# Fitting a helical minibinder to the basic surface of an NlpC/P60 domain

Lysine and arginine make awkward partners at an interface. Their charged tips are well solvated, while their long hydrocarbon stems behave much like oil. The site studied here, on an NlpC/P60 domain-containing protein from Enterobacteriaceae, set several of them among prolines, a phenylalanine and exposed loop backbone, so a binder faced charge, shape and hydrogen bonding all at once.

Target sequence: MEWNKEAAIRLINARAGTRSQHACARYTREAIAAGGIRLDTTNLAKNYGSLLERAGFVKLWPGETILEGDVIVIQGITANEAGHMAMFNGSFWVSDFRQSKDIYPGPGYRKARPAYQIYRMK

Starting minibinder, 87 residues: MSEKFKERVREIIALYPKYSNNLYMLRNSTESKLKELKEEFKNDPKAVAKVQNLLEQLALIPSKPEELIDQDWNDMYEIKDQLEAFL

Folding the sequences together gives this model.
């Protein structure tokens, strides 16, 4: 199955709402599936890193240029222990909503700055 | 948390339907009420820590109307969810 990141990006852009729907992992996983890659599932967004790697995504080094189709997994914070997952559409990080500010989806994340890892399908 | 603290939290949550079309008023009224809440409960370290955490998050949302963007609505509703968790 070849990676069709354009199809993944089209779906995640089309489905994104104006605010979080608390479904970031599902929306991102389904976008990845629209691109031809089926991930195993887990209950918490923060745990998707190993599932992405098993599917063929590789970790980016710190400072690498982010490209469309890249996927971020962010660890949890006290206010949201599940963490976060989103796909870069070339301009914004998108999941169940579009993030206009930065990699962090909300003010709790921006205050705490939890660890994150960006993944790319080669 | 005390029932008095929770009643004040409900008053802050009530700002959301009151200012549902005015992000500037919602953001700034919430901040003002959180500052009042912090002062009212200044002798309760657990309450102060909870309120201070929200004030620090709120400080990352612009206070000037020309700097507010649509994602600031999302950020305000994330703060509402945390306020609701105090109840």
């Amino acid at each position: 199955m070849e990676w069709n990141k354009e199809a993944a990006i089209r779906l995640i852009n089309a489905r994104a709402g104006t605010r979080s729907q608390h479904a970031c992992a599902r929306y991102t996983r389904e976008a990845i599936a629209a691109g031809g890659i089926r991930l195993d599932t887990t209950n918490l967004a923060k745990n998707y890193g190993s599932l992405l790697e098993r599917a063929g995504f590789v970790k980016l080094w710190p400072g690498e240029t982010i490209l469309e189709g890249d996927v971020i997994v962010i660890q949890g914070i006290t206010a949201n222990e599940a963490g976060h997952m989103a796909m870069f559409n070339g301009s914004f990080w998108v999941s169940d909503f579009r993030q206009s500010k930065d990699i962090y989806p909300g003010p709790g994340y921006r205050k705490a700055r939890p660890a994150y890892q960006i993944y790319r399908m080669k | 948390m005390s029932e008095k603290f929770k009643e004040r939290v409900r008053e802050i949550i009530a700002l959301y339907p009151k200012y549902s079309n005015n992000l500037y008023m919602l953001r700034n009224s919430t901040e003002s009420k959180l500052k009042e809440l912090k002062e009212e409960f200044k002798n309760d370290p657990k309450a102060v820590a909870k309120v201070q955490n929200l004030l620090e998050q709120l400080a990352l949302i612009p206070s000037k109307p020309e700097e507010l963007i649509d994602q600031d609505w999302n950020d305000m509703y994330e703060i509402k969810d945390q306020l609701e968790a105090f109840l």

The binder met the target mainly through its third and fourth helices. Helix 3 lay against a helical stretch of the target running from Pro107 to Lys111, while helix 4 also reached the loops around Arg19 and from Phe97 to Pro105.

All structures here were computed, and every verdict on binding was a prediction from a modelled interface, with nothing measured. Each trial made one or more swaps in the best binder so far, called the template, and was compared with it.

## Trial 1: aspartate 75 to asparagine

Asp75, on binder helix 4, formed salt bridges with the target's Lys101 and Arg110 and rested against Pro107. The predicted effect of asparagine was negative, and the swap was dropped. The variant could not be placed reliably on the target. Since asparagine is nearly the same size but neutral, the missing charge was the likely cause.

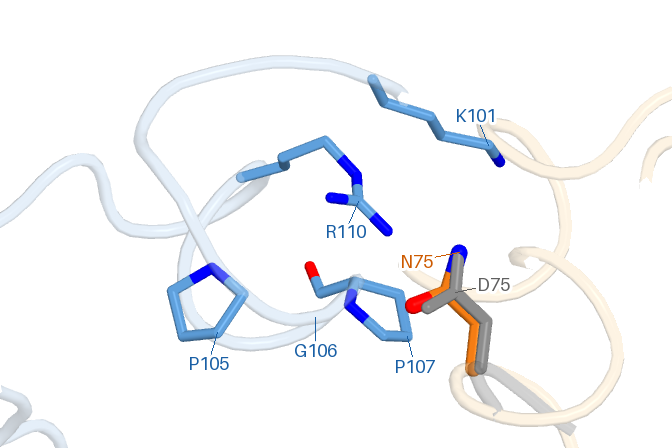
Aspartate 75 to asparagine, laid onto the template's pose near the target's Lys101, Pro107 and Arg110, with the old side chain gray, the new one orange and target residues blue. These views use one predicted model apiece and draw its polar contacts as dashes; the description keeps to bonds found in a majority of the models.

## Trial 2: glutamate 56 to serine

On binder helix 3, Glu56 lay along the target's Lys111 and paired with its charge. Serine was predicted to diminish binding and was not kept. No dependable pose emerged, but a short, neutral side chain would presumably surrender both the packing and the salt bridge.

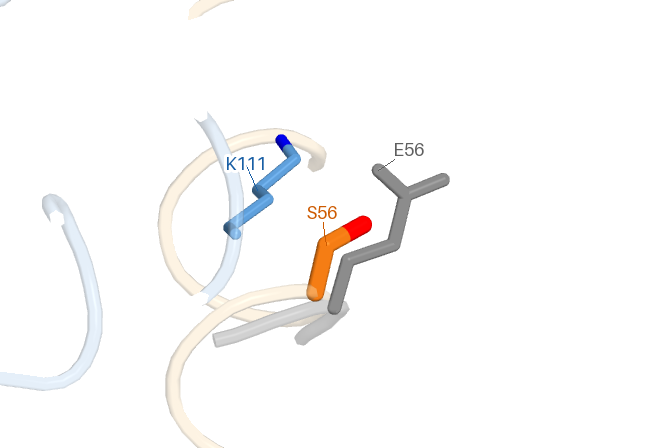
Glutamate 56 to serine, beside the target's Lys111.

## Trial 3: asparagine 53 to aspartate

One helical turn away, the binder's Asn53 made a hydrogen bond to the same target lysine. With aspartate, predicted affinity rose, and this variant became the template. The hydrogen bond had turned into a salt bridge with Lys111, probably adding electrostatic attraction with little change in shape.

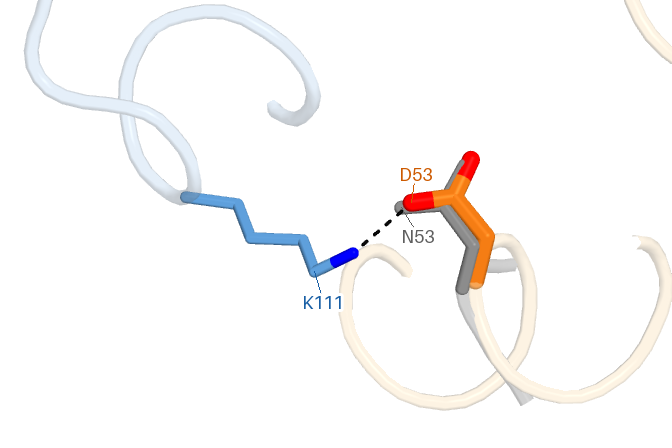
Asparagine 53 to aspartate, with the target's Lys111.

## Trial 4: glutamine 71 to glutamate

Gln71, near the start of binder helix 4, touched the target's Gln99 and Lys101. It also hydrogen-bonded to Ser100 and to the backbone of Ser100 and Lys101. The modelled interface improved with glutamate, which was carried forward. Glu71 preserved those contacts and added a salt bridge to the target's Arg110, the likely source of the gain.

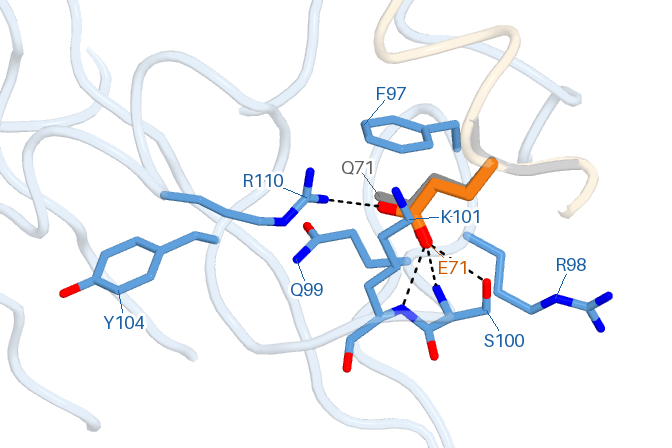
Glutamine 71 to glutamate, among the target's Gln99, Ser100, Lys101 and Arg110.

## Trial 5: tyrosine 77 to glutamine

The ring of the binder's Tyr77, on helix 4, lay against the target's Arg19. Predicted affinity fell sharply with glutamine, so tyrosine stayed. Gln77 found no lasting partner, and the binder's Ile79 lost touch with the target's Pro107. An aromatic face suits arginine's flat, charged group, and removing it may have loosened this stretch of helix.

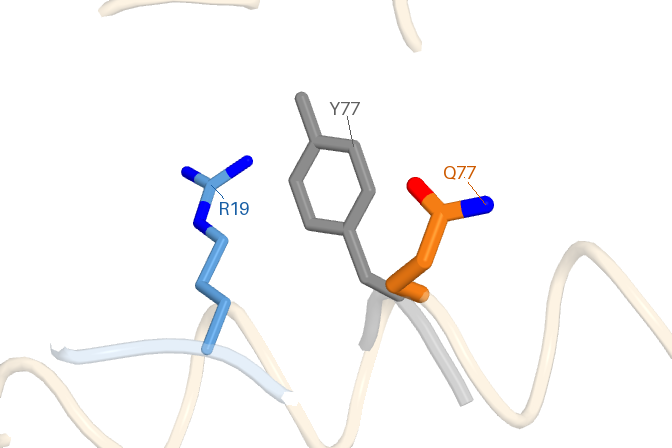
Tyrosine 77 to glutamine, next to the target's Arg19.

## Trial 6: glutamate 71 to methionine, aspartate 75 to glutamate, aspartate 81 to glutamate

Three acids on binder helix 4 changed together. Glu71 had held the target's Ser100 loop and Arg110, Asp75 had bridged Lys101 and Arg110, and Asp81 had hydrogen-bonded to His22. The predicted effect was strongly negative, and all three swaps were discarded. The binding geometry became uncertain. Methionine removed a charge and both glutamates lengthened their side chains, but no single swap could be blamed.

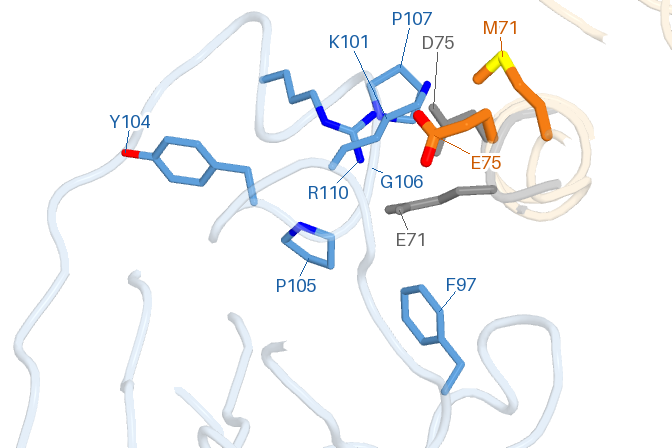
Glutamate 71 to methionine and aspartate 75 to glutamate, laid onto the template's pose near the target's Phe97, Lys101 and Arg110.

## Trial 7: asparagine 43 to aspartate

Asn43 sat in a binder loop with no sustained contact to the target. Aspartate left predicted binding essentially unchanged, and the template stood. Asp43 found no partner either, suggesting that extra negative charge counted for little away from the basic residues.

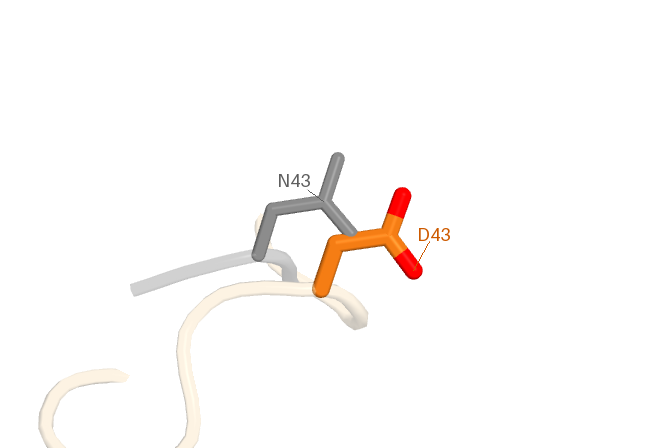
Asparagine 43 to aspartate, with no target residue close enough to be drawn.

## Trial 8: glutamine 57 to isoleucine, aspartate 75 to leucine

Gln57, on binder helix 3, fitted against the target's Pro107, Gly108 and Lys111 and hydrogen-bonded to the Gly108 backbone. Asp75 paired with the target's Lys101 and Arg110. The modelled interface deteriorated badly, and neither swap survived. No trustworthy pose was found. Hydrocarbon side chains can supply neither hydrogen bonds nor salt bridges, so either swap might have contributed.

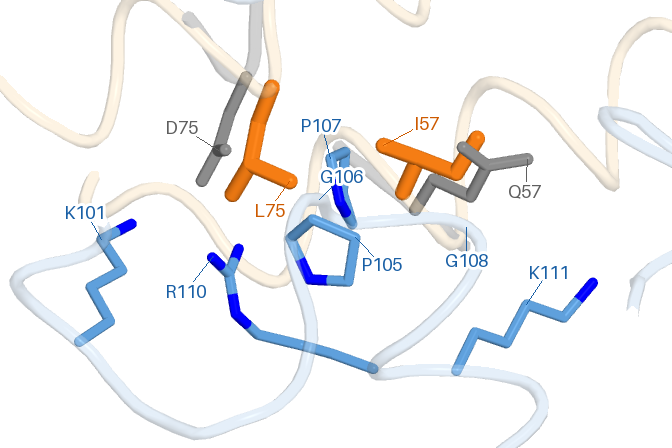
Glutamine 57 to isoleucine and aspartate 75 to leucine, laid onto the template's pose near the target's Lys101, Gly108, Arg110 and Lys111.

## Trial 9: glutamate 71 to glutamine, glutamate 78 to proline

The binder's Glu71 linked the target's Ser100 loop to Arg110, while Glu78, within helix 4, leaned on the target's Pro107. This pair was predicted to diminish binding greatly and was rejected. The binder's placement was left in doubt. Proline lacks the backbone hydrogen that a helix needs and may have distorted helix 4, on top of the charge lost at position 71.

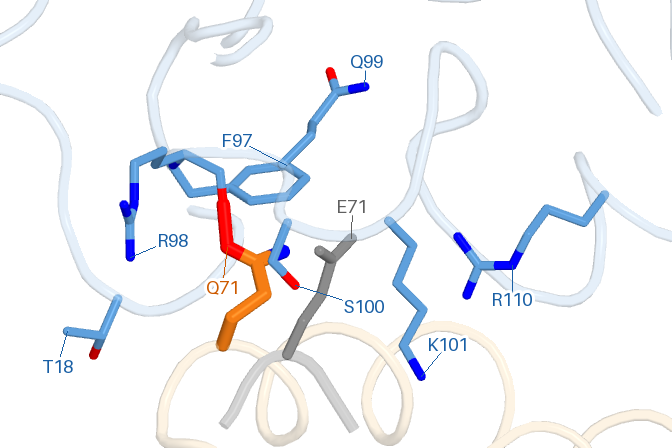
Glutamate 71 to glutamine, near the target's Ser100, Lys101 and Arg110.

## Trial 10: proline 17 to alanine, glutamate 71 to glutamine

Pro17, in binder helix 1, had no regular contact with the target, whereas Glu71 held its Ser100 loop and Arg110. Predicted affinity fell, and the template was retained. Ala17 stayed out of the interface. Gln71 kept the backbone hydrogen bonds but lost the Arg110 salt bridge, a plausible explanation that mirrored trial 4, although an effect of alanine could not be excluded.

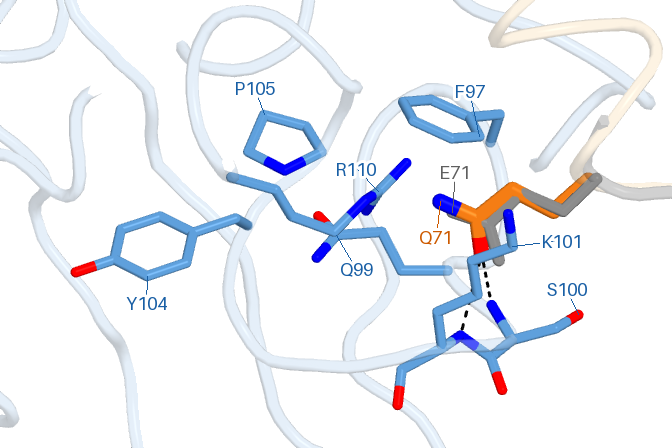
Glutamate 71 to glutamine, facing the target's Gln99, Ser100, Lys101 and Arg110.

## Trial 11: leucine 60 to methionine, tryptophan 73 to phenylalanine

Leu60, on binder helix 3, nestled against the target's Arg110 and Lys111, and Trp73, on helix 4, only grazed Arg19. Although both swaps were chemically conservative, the modelled interface deteriorated severely, and they were set aside. Without a reliable pose, the contacts could not explain the loss.

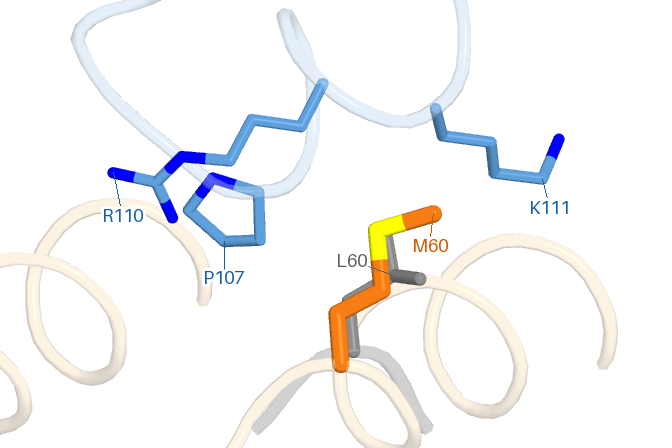
Leucine 60 to methionine, by the target's Pro107, Arg110 and Lys111.

## Trial 12: asparagine 74 to alanine

Asn74, on binder helix 4, touched the target's Arg19 and Phe97 and hydrogen-bonded to the backbone of Ser20 and Pro105. The predicted effect of alanine was negative, so the template kept asparagine. Ala74 retained only the Arg19 contact, and the binder's Gln57 slipped off the target's Lys111. The lost hydrogen bonds and packing probably carried a cost in this background.

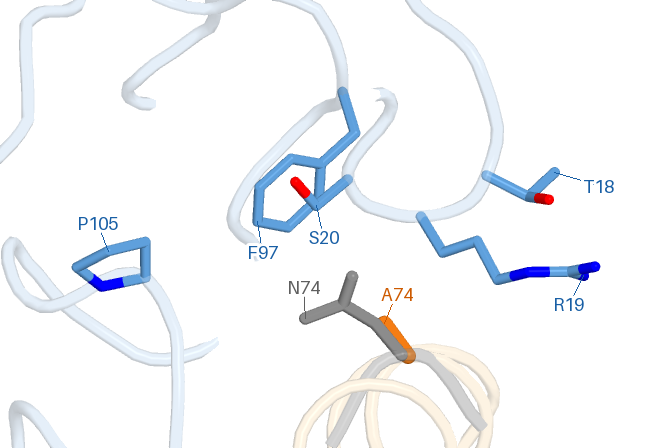
Asparagine 74 to alanine, amid the target's Arg19, Ser20, Phe97 and Pro105.

## Trial 13: aspartate 75 to isoleucine

Here the binder's Asp75, partner of the target's Lys101, Arg110 and Pro107, was swapped alone. Predicted affinity fell steeply, and aspartate remained. The model offered no convincing pose. Isoleucine would put a branched hydrocarbon between two positive charges, and together with trial 1 this suggested that the position needed an acid.

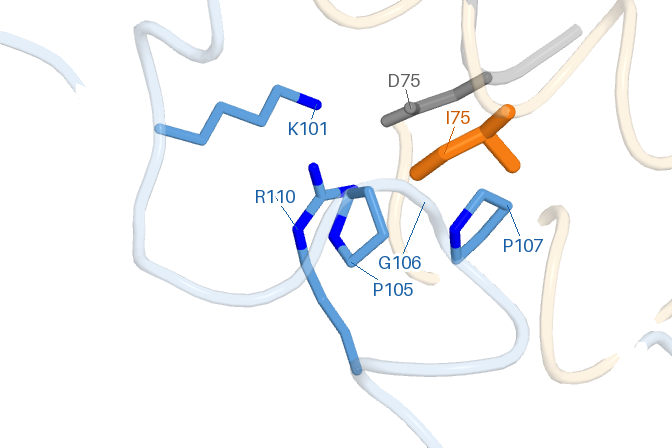
Aspartate 75 to isoleucine, laid onto the template's pose near the target's Lys101, Pro107 and Arg110.

## Trial 14: tryptophan 73 to glutamate, asparagine 74 to alanine

The binder's Trp73 just brushed the target's Arg19, while Asn74 contacted Arg19, Phe97 and the backbone of Ser20 and Pro105. Together the swaps were predicted to boost binding, and both entered the template.

Ala74 again touched only Arg19, and Glu73 had no steady partner. Because alanine alone had lowered predicted affinity in the same template, the swap at position 73 evidently made the difference, at least beside Ala74. The contacts did not show why, though longer-range attraction to the basic surface was one possibility.

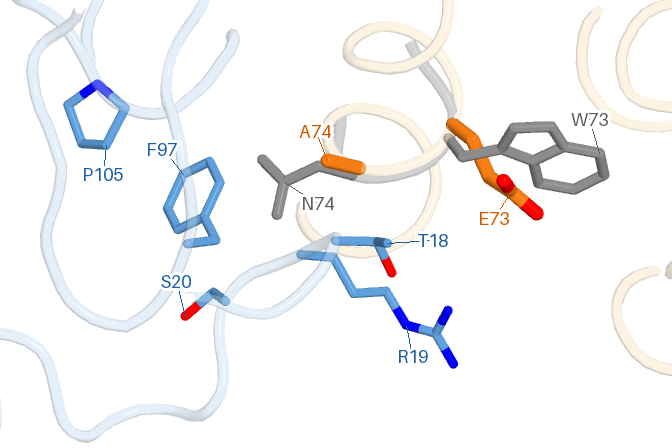
Tryptophan 73 to glutamate and asparagine 74 to alanine, near the target's Arg19, Ser20, Phe97 and Pro105.

## Trial 15: glutamate 71 to aspartate, tyrosine 77 to threonine

The binder's Glu71 reached the target's Ser100 loop and Arg110, and Tyr77 covered Arg19. The predicted effect was heavily negative, and neither swap was adopted. The pose was unreliable. Losing the aromatic ring echoed trial 5, and aspartate may have been too short for glutamate's contacts, but the two effects could not be separated.

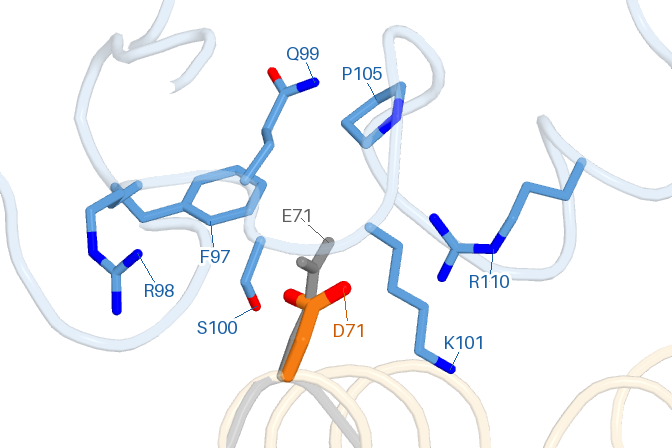
Glutamate 71 to aspartate, near the target's Ser100, Lys101 and Arg110.

## Trial 16: alanine 74 to leucine

The binder's Ala74 now rested on the target's Arg19 alone. Leucine was predicted to diminish binding markedly, and alanine stayed. No firm placement was obtained. Since asparagine and alanine had both been accommodated, the space was perhaps too tight for a bulky side chain unable to hydrogen-bond to the nearby backbone.

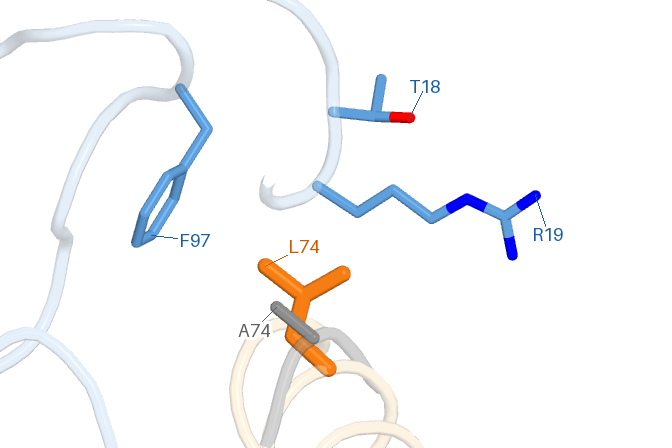
Alanine 74 to leucine, beside the target's Thr18, Arg19 and Phe97.

## Trial 17: leucine 68 to phenylalanine, glutamate 71 to glutamine, glutamate 78 to methionine

Leu68, in the binder loop before helix 4, made no persistent contact with the target. Glu71 held the target's Ser100 loop and Arg110, and Glu78 lay against Pro107. The modelled interface improved, and all three swaps were kept.

Phe68 remained out of contact. Gln71 gave up the salt bridge but kept hydrogen bonds to the loop and added one to the target's Pro105 backbone. Met78 settled against the target's Phe97 and Pro105, and Ala74 gained contact with Phe97, although Gln57 lost its contact with Lys111. Better nonpolar packing may have outweighed the lost salt bridge, but no swap was isolated.

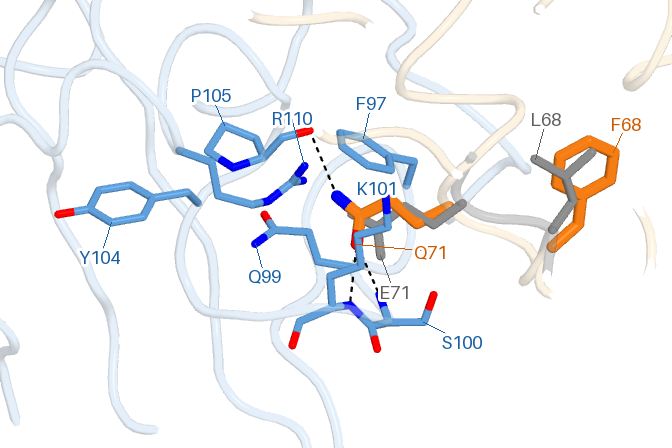
Leucine 68 to phenylalanine and glutamate 71 to glutamine, near the target's Phe97, Ser100, Lys101, Pro105 and Arg110.

## The resulting binder

The design from trial 17 was the best overall, with a confidently modelled interface and predicted binding far better than at the start. It carried Asp53, Phe68, Glu73, Ala74 and Met78, while position 71 had returned to its original glutamine.

Final sequence: MSEKFKERVREIIALYPKYSNNLYMLRNSTESKLKELKEEFKNDPKAVAKVQDLLEQLALIPSKPEEFIDQDEADMYMIKDQLEAFL

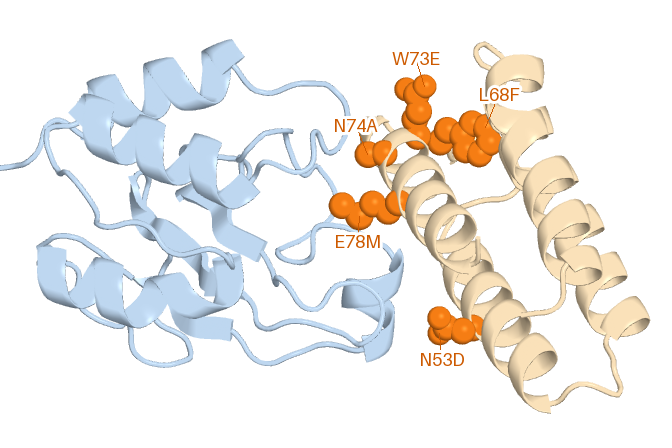
The whole final complex, with the target pale blue, the binder pale orange and side chains that differ from the start shown as orange spheres.

## What this target wanted from a binder

The predictions favored acids placed directly against the target's basic residues. The binder's Asp75 bridged Lys101 and Arg110, and Asp53 and Glu56 shared Lys111. In the final model, the binder's Asp72 also paired with Lys101 and Asp70 with Arg98, though neither was varied. Binder position 71 suited a side chain able to hydrogen-bond to the Ser100 loop: glutamate won the direct comparison, but glutamine served in the best combination.

Around these charges, the predictions favored an aromatic ring at binder position 77 against the target's Arg19. The best design also had a small Ala74, helpful only in company with Glu73, and a flexible, nonpolar Met78 against the target's Phe97 and Pro105. It retained Gln57 at the target's Gly108 backbone and Leu60 against Arg110 and Lys111, positions varied only in combination.

The predictions argued against removing the charge at binder positions 56 or 75, taking the ring from 77, putting leucine at 74 and, less certainly, placing proline within helix 4. An acid added far from the site brought no predicted benefit.